# Side-chain replacements in a minibinder against ThiS

The starting design is an 83-residue minibinder that rests helices 2 and 4 against its target, the sulfur carrier protein ThiS from Actinomycetes.

Target sequence: MSDTMPDTMPTTVRVNGEERPVTASTTVGDIVHEVTGQNPESGELGLAVALDAAIVPRSRWATTGVHDGAEIEIITAMQGG

Starting design: SPEDEAELEAIEREIRENWSPLTPSMKQLLFRRMRELPAEISVRIYKEALEETKGIEDVNERQLKAVNVMVEKMDKAKAALAQ

Predicted starting complex, target first:
Amino acid sequence: MSDTMPDTMPTTVRVNGEERPVTASTTVGDIVHEVTGQNPESGELGLAVALDAAIVPRSRWATTGVHDGAEIEIITAMQGG
Amino acid sequence: SPEDEAELEAIEREIRENWSPLTPSMKQLLFRRMRELPAEISVRIYKEALEETKGIEDVNERQLKAVNVMVEKMDKAKAALAQ
Repeated sequence: MSDTMPDTMPTTVRVNGEERPVTASTTVGDIVHEVTGQNPESGELGLAVALDAAIVPRSRWATTGVHDGAEIEIITAMQGG
Repeated sequence: SPEDEAELEAIEREIRENWSPLTPSMKQLLFRRMRELPAEISVRIYKEALEETKGIEDVNERQLKAVNVMVEKMDKAKAALAQ
């Protein structure tokens, strides 16, 4: 019986509306670092991240994996909305 | 309880109106998360998050960090209720 996800390998996710290829080992932390580290002004200023319908707190970024079709939103305090 | 629900609705209105760094999508996700718990618990968590972040001078940074605090506490509360 294989109704679990034993071989789920995410191929793409959407980050702030843009598709991005990922692997089975990619974490929310990897994506945050990749997206925000291109502008390394301050990696620890206030950030909020959502994965699908769930906000992911900073303490869990490094341990939260992603899946195929995941929708990720990243918001920074550097620029108020 | 109607009183707890009314207080939670007031919190949602406050966030919707005054927490400008959050996008509408992020606000909706936060509100949904708050409604997955008894209203009394979500109200308490909101107040605790405000207290824990009150030392942060920048309002945008304070609000985004408060979101992280709230969600962490809500996850712990949800796990405790499921025990």

The binder's Met26, Leu29, Leu30, Val67 and Val71 surround target Ile55, while its Leu64 lies across neighboring strands. Binder Thr23 and Ser25 hydrogen-bond to target Glu73, and binder Asp75 pairs with target Arg60.

All structures and binding effects described here are computed, not measured. Each mutant is made from, and compared with, the baseline: the best design so far.

## p.Arg32Leu/p.Asp75Trp

Binder Arg32 grazes target Ala53, and binder Asp75 forms a salt bridge with target Arg60. With both replaced, the predicted hold on the target is looser. No reliable pose emerges. Losing the charge pair may contribute, but the replacements are not tested separately.

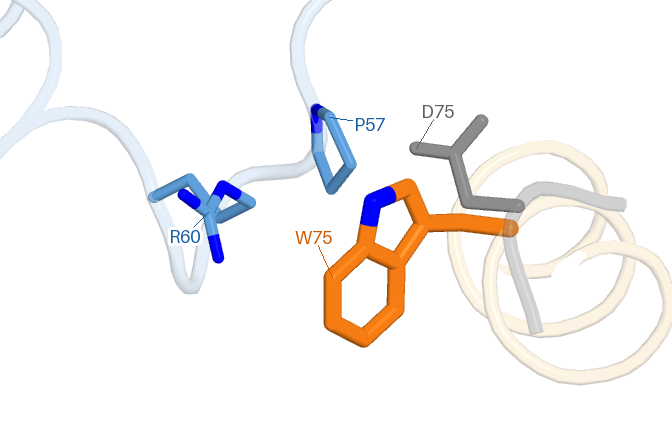
Binder p.Asp75Trp beside target Pro57 and Arg60, with the old side chain gray, the new one orange and target residues blue. These views use one predicted model apiece and draw its polar contacts as dashes; the discussion ignores those that don't recur across predictions.

## p.Glu61Arg

Binder Glu61 makes only marginal contact with target Leu45, Gly46 and Ala77. With arginine, predicted target engagement is comparable, and the baseline stays. Arg61 settles against target Gly46, apparently to little benefit.

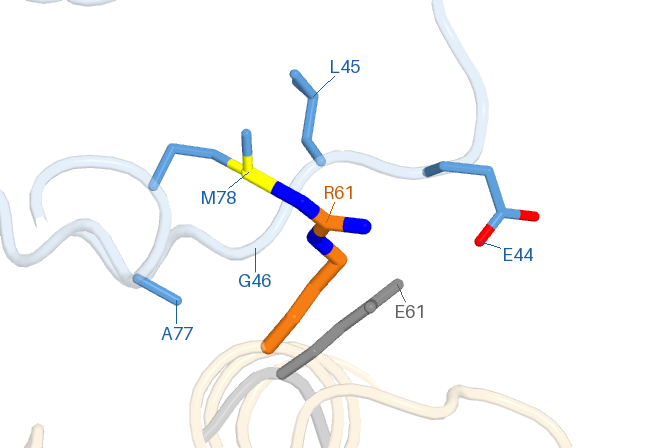
Binder p.Glu61Arg near target Leu45, Gly46 and Ala77.

## p.Leu29Ile/p.Val71Met

Binder Leu29 lies against target Ala53 and Ile55, and binder Val71 against target Ile55 and Pro57. Relative to the baseline, the pair makes the modelled interaction far weaker. The binder cannot be placed with confidence. Both side chains remain hydrophobic, suggesting that shape matters around target Ile55.

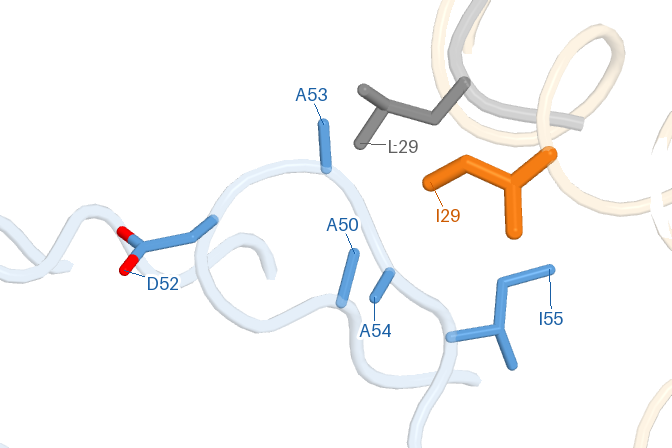
Binder p.Leu29Ile near target Ala53, Ala54 and Ile55.

## p.Asn68Met

Binder Asn68 hydrogen-bonds to the target backbone at Leu47 and Arg58 and touches Pro57. Methionine amounts to a large downgrade in predicted binding. The pose is uncertain, but a likely cause is that methionine cannot reproduce the amide's hydrogen bonding.

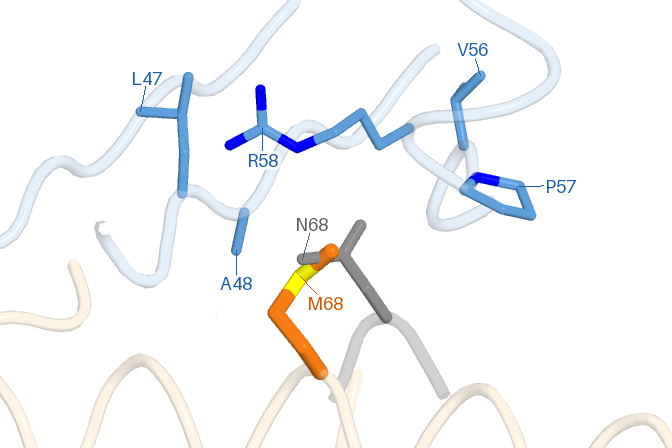
Binder p.Asn68Met near target Leu47, Pro57 and Arg58.

## p.Arg33Gln

Binder Arg33, on helix 2, hydrogen-bonds to the backbone of target Ile55. The change to glutamine tightens the predicted hold, and this mutant becomes the baseline.

Gln33 keeps that bond and also nestles against target Ala54 and Ile55, so the shorter, neutral side chain probably fits this loop better. Elsewhere, binder Leu29 reaches target Ala54, binder Glu72 bonds to the backbone of target Ser59, and binder Asp75 meets target Pro57. Binder Asn68 loses its bond to target Arg58.

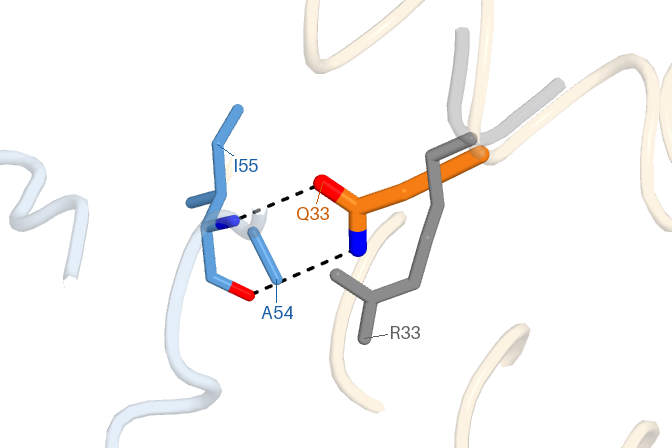
Binder p.Arg33Gln beside target Ala54 and Ile55.

## p.Leu29Pro/p.Val71Glu

Binder Leu29 now covers target Ala53 through Ile55, while binder Val71 rests on target Ile55 and Pro57. The effect of replacing both is greatly reduced predicted engagement. No dependable pose is found. Proline may distort helix 2, and glutamate may bring charge onto a nonpolar patch.

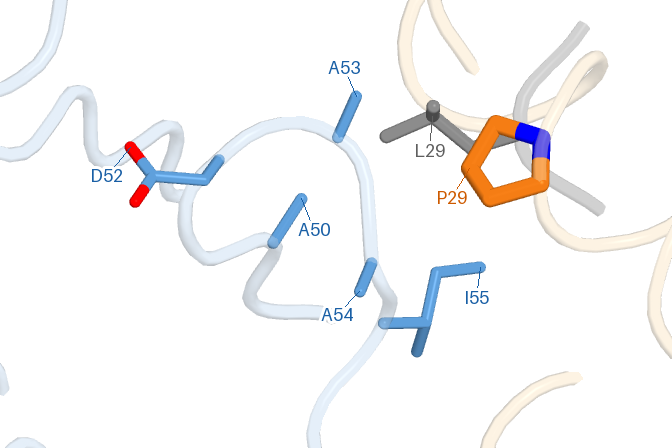
Binder p.Leu29Pro near target Ala53, Ala54 and Ile55.

## p.Leu64Phe

Binder Leu64, on helix 4, sits against target Gly46, Leu47, Ile75, Thr76 and Ala77. Phenylalanine makes the computed interaction far weaker than the baseline's.

The ring also reaches target Ala48, and binder Asn68 regains its bond to target Arg58. However, the binder's Thr23 and Gln33 lose packing against target Glu73 and Ala54, respectively, and its Glu72 loses the backbone bond to target Ser59. The bulky ring may shift the binder out of its seat.

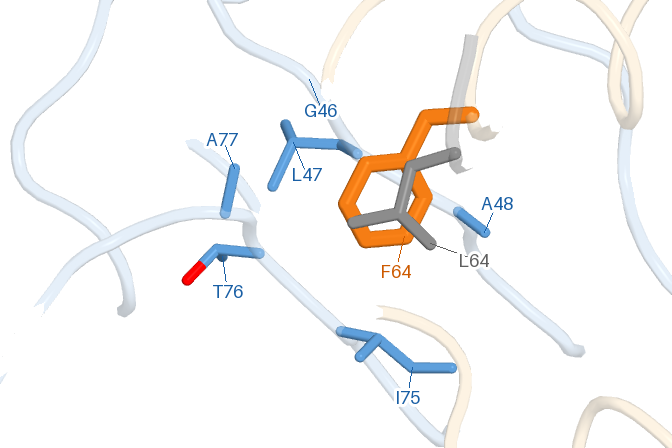
Binder p.Leu64Phe among target Gly46 to Ala48 and Ile75 to Ala77.

## p.Leu29Ala

Binder Leu29 contacts the target loop at Ala53, Ala54 and Ile55. Alanine is a predicted upgrade to binding and is carried forward. Ala29 still touches target Ala53 and Ile55 but no longer Ala54. The contacts alone do not explain the gain, though a small side chain may ease crowding.

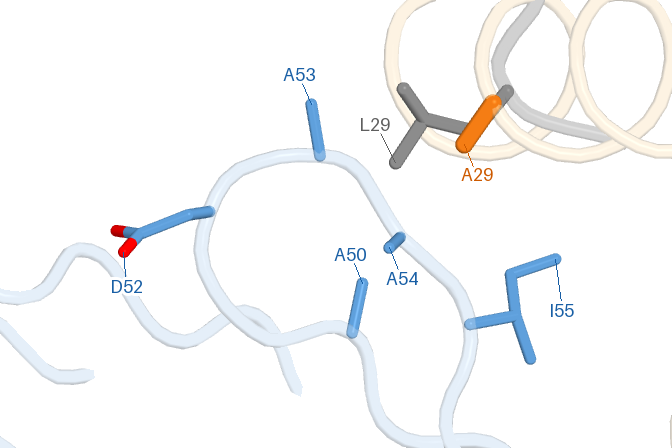
Binder p.Leu29Ala near target Ala53, Ala54 and Ile55.

## p.Lys65Gln/p.Glu72Asp

Binder Lys65 touches target Gly46, while binder Glu72 lies on target Pro57 and hydrogen-bonds to Arg58 and Ser59. After the change, the predicted hold is neither tighter nor looser, so the baseline stands.

Gln65 moves to target Leu45. Asp72 keeps target Pro57 and a bond to the Ser59 side chain but loses the backbone bonds, and binder Ala29 leaves target Ala53. These contacts appear to allow some rearrangement.

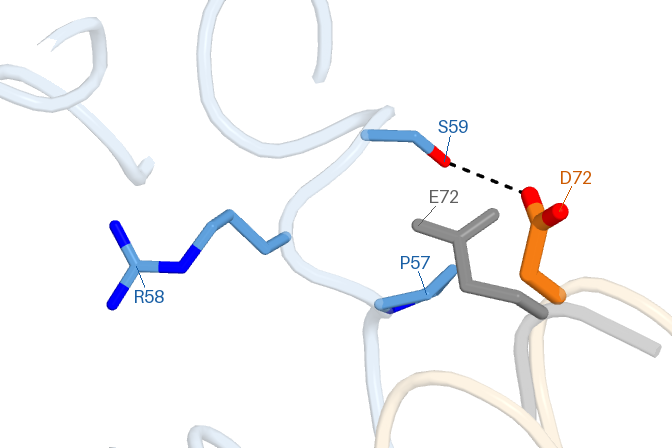
Binder p.Glu72Asp beside target Pro57, Arg58 and Ser59.

## p.Leu22Phe/p.Leu64Pro

Binder Leu22, in a loop, brushes target Ile75, and binder Leu64 spans the target strands. Predicted engagement falls below the baseline's. Phe22 reaches target Ala48, but Pro64 retains only target Gly46 and Leu47, and binder Ala29 loses target Ile55. Proline plausibly underfills the site and strains helix 4, although its effect is not isolated.

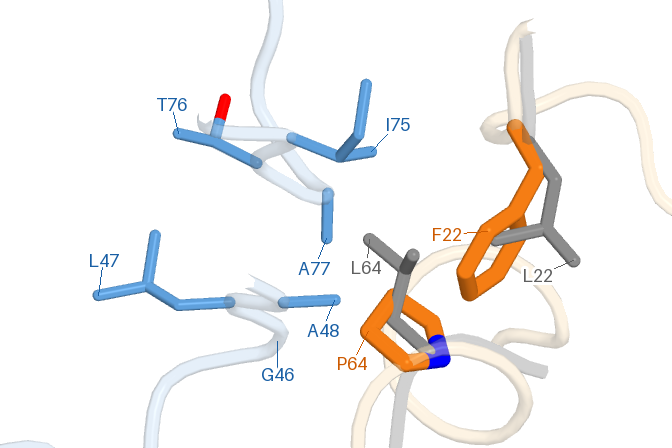
Binder p.Leu22Phe/p.Leu64Pro with target Gly46 to Ala48 and Ile75 to Ala77.

## p.Thr23Val

Binder Thr23, in the loop before helix 2, hydrogen-bonds to target Glu73 and rests against it and Ile75. Valine makes the modelled interaction weaker. Val23 touches only target Ile75. Because the two side chains are similar in shape, the missing hydroxyl is the likely cause.

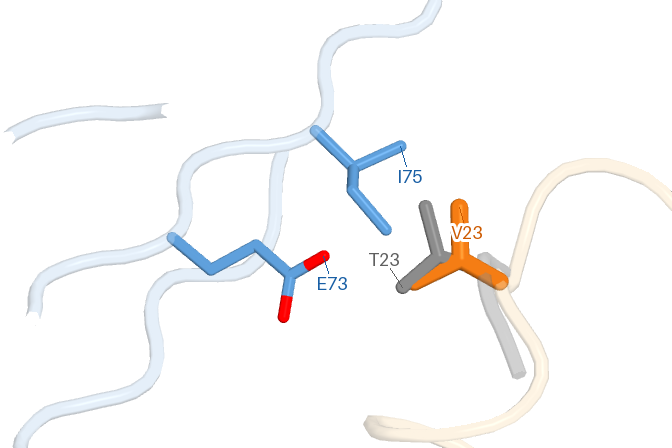
Binder p.Thr23Val beside target Glu73 and Ile75.

## p.Arg32Leu/p.Val71Phe

In this baseline, binder Arg32 hydrogen-bonds to the backbone of target Ala53, and binder Val71 contacts target Ile55 and Pro57. The pair is a large downgrade in expected binding. No trustworthy pose results. Leucine cannot supply the hydrogen bond, and phenylalanine may be too large for the valine's space.

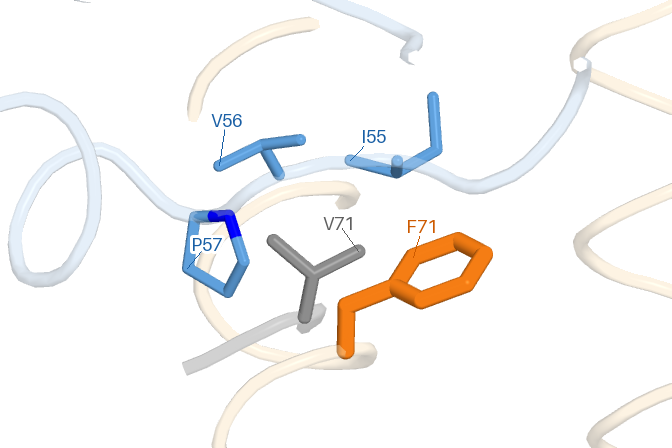
Binder p.Val71Phe near target Ile55, Val56 and Pro57.

## p.Lys65Asp

Binder Lys65 leans on target Gly46. Reversing its charge leaves the predicted hold about the same, and lysine is retained. Asp65 forms a salt bridge with target Arg58, which binder Asn68 also engages. Losses may offset this: binder Glu72 gives up its bond to target Arg58, and binder Asp75 leaves target Pro57.

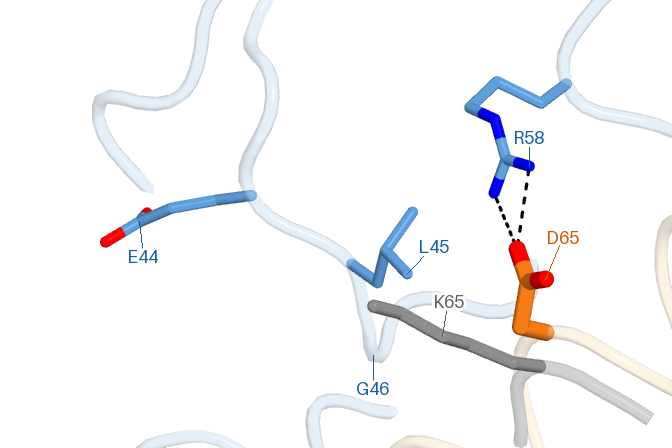
Binder p.Lys65Asp near target Leu45, Gly46 and Arg58.

## p.Leu64Met

Binder Leu64 covers target Gly46, Leu47 and Ile75 through Ala77. Methionine reduces predicted engagement relative to the baseline. Met64 keeps all these partners and adds target Ala48, so the contacts do not account for the decline. Leucine's branched, less flexible shape may fit better.

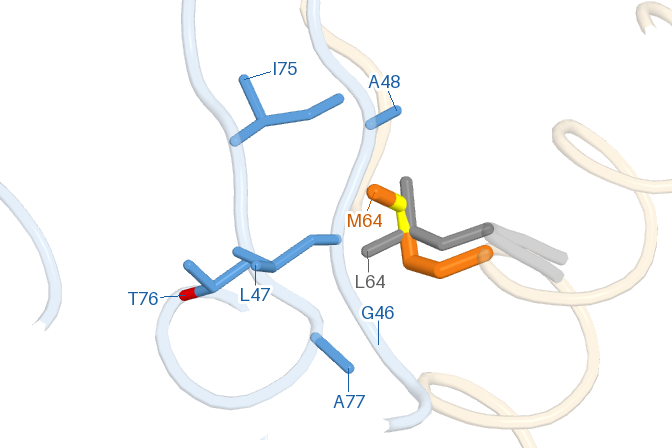
Binder p.Leu64Met among target Gly46 to Ala48 and Ile75 to Ala77.

## p.Pro21Ala/p.Glu61Val

Binder Pro21 skims target Ile75, and binder Glu61 scarcely reaches target Gly46 and Ala77. Together, the replacements make the predicted interaction stronger, and both enter the baseline.

Ala21 remains peripheral, whereas Val61 lies against target Ala77, Met78 and Gln79. Binder Lys65 also gains a backbone bond to target Leu45. The new nonpolar packing is a plausible explanation, but neither replacement is tested alone.

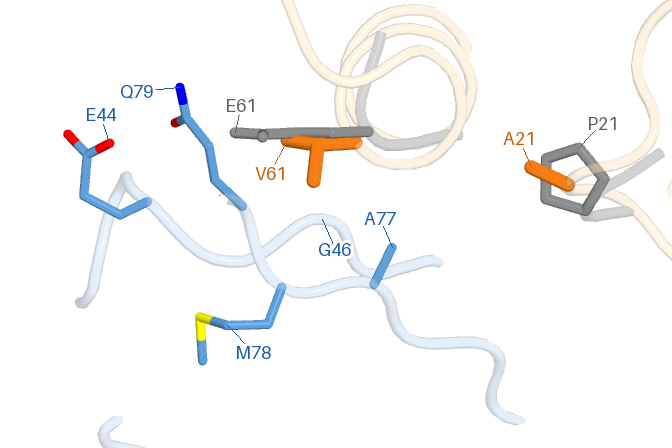
Binder p.Pro21Ala/p.Glu61Val with target Ala77, Met78 and Gln79.

## p.Glu72Asp

Binder Glu72 touches target Pro57 and hydrogen-bonds to the Arg58 and Ser59 backbone and the Ser59 side chain. Aspartate is neutral for predicted binding and is not adopted. Asp72 preserves these bonds, suggesting that either acid suits the start of this target helix. Binder Val61 loses target Met78, and binder Lys65 its bond to target Leu45, without evident net cost.

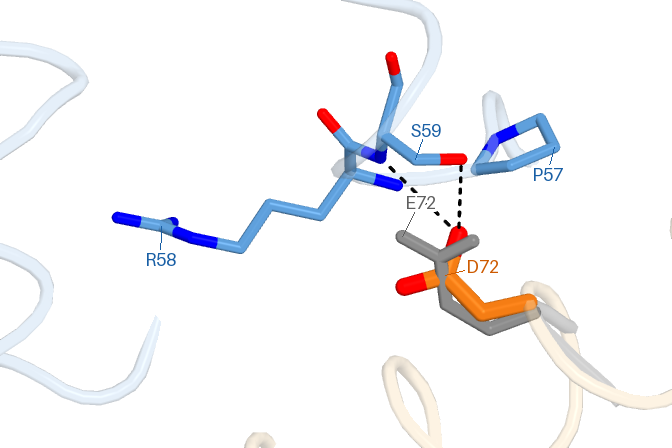
Binder p.Glu72Asp beside target Pro57, Arg58 and Ser59.

## p.Arg32Ile/p.Leu64His

Binder Arg32 bonds to the backbone of target Ala53, and binder Leu64 occupies its site across the target strands. With both changed, the predicted hold is far looser.

Ile32 has no stable contact with the target. His64 hydrogen-bonds to the backbone of target Gly46 and Leu47, while binder Lys65 and Glu72 lose bonds to target Leu45 and Arg58, respectively. Burying a polar ring may cost more than its bonds return, and losing the arginine may also contribute.

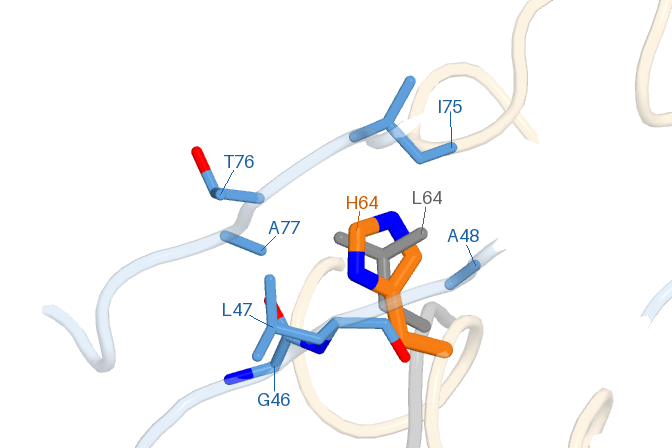
Binder p.Leu64His among target Gly46 to Ala48 and Ile75 to Ala77.

## Final design: p.Pro21Ala/p.Leu29Ala/p.Arg33Gln/p.Glu61Val

The best design combines these four replacements. It is predicted to bind far better than the start, and its interface is modelled with confidence.

Final sequence: SPEDEAELEAIEREIRENWSALTPSMKQALFRQMRELPAEISVRIYKEALEETKGIEDVNVRQLKAVNVMVEKMDKAKAALAQ

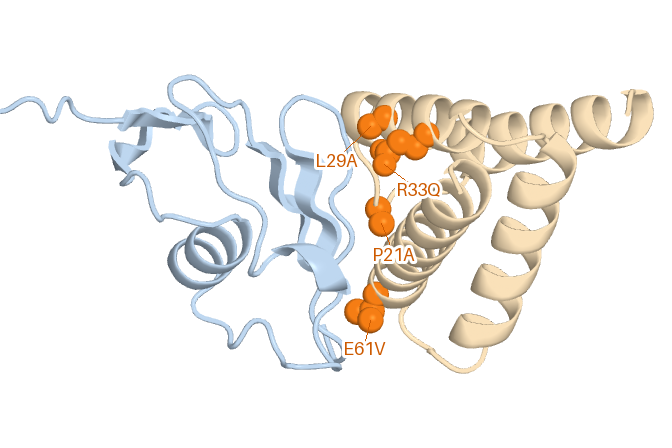
The final complex, with the target pale blue, the binder pale orange and side chains that differ from the start as orange spheres.

## What ThiS wants from a binder

The predictions favor a closely fitted hydrophobic center, with binder Met26, Ala29, Leu30, Val67 and Val71 around target Ile55. Alanine outperforms leucine at binder position 29. At position 64, leucine outperforms methionine and especially phenylalanine, even though both touch more of the target. Val61, favored together with Ala21, extends the binder's packing to target Ala77 through Gln79.

Around this center, the predictions favor polar binder side chains: the Thr23 hydroxyl toward target Glu73, Gln33 toward the target Ile55 backbone, and either acid at position 72 toward target Ser59. Binder Ser25, Arg32 and Asp75 add polar contacts whose individual value is untested. Binder Asn68 is strongly preferred to methionine in the starting design, although it is not among the final contacts. Position 65 tolerates even charge reversal.

The predictions argue against removing the hydroxyl at binder position 23 or replacing its Leu64. Mutants that replace binder Val71 or put proline in an interface helix also fare poorly, though each carries a second replacement that may share the blame.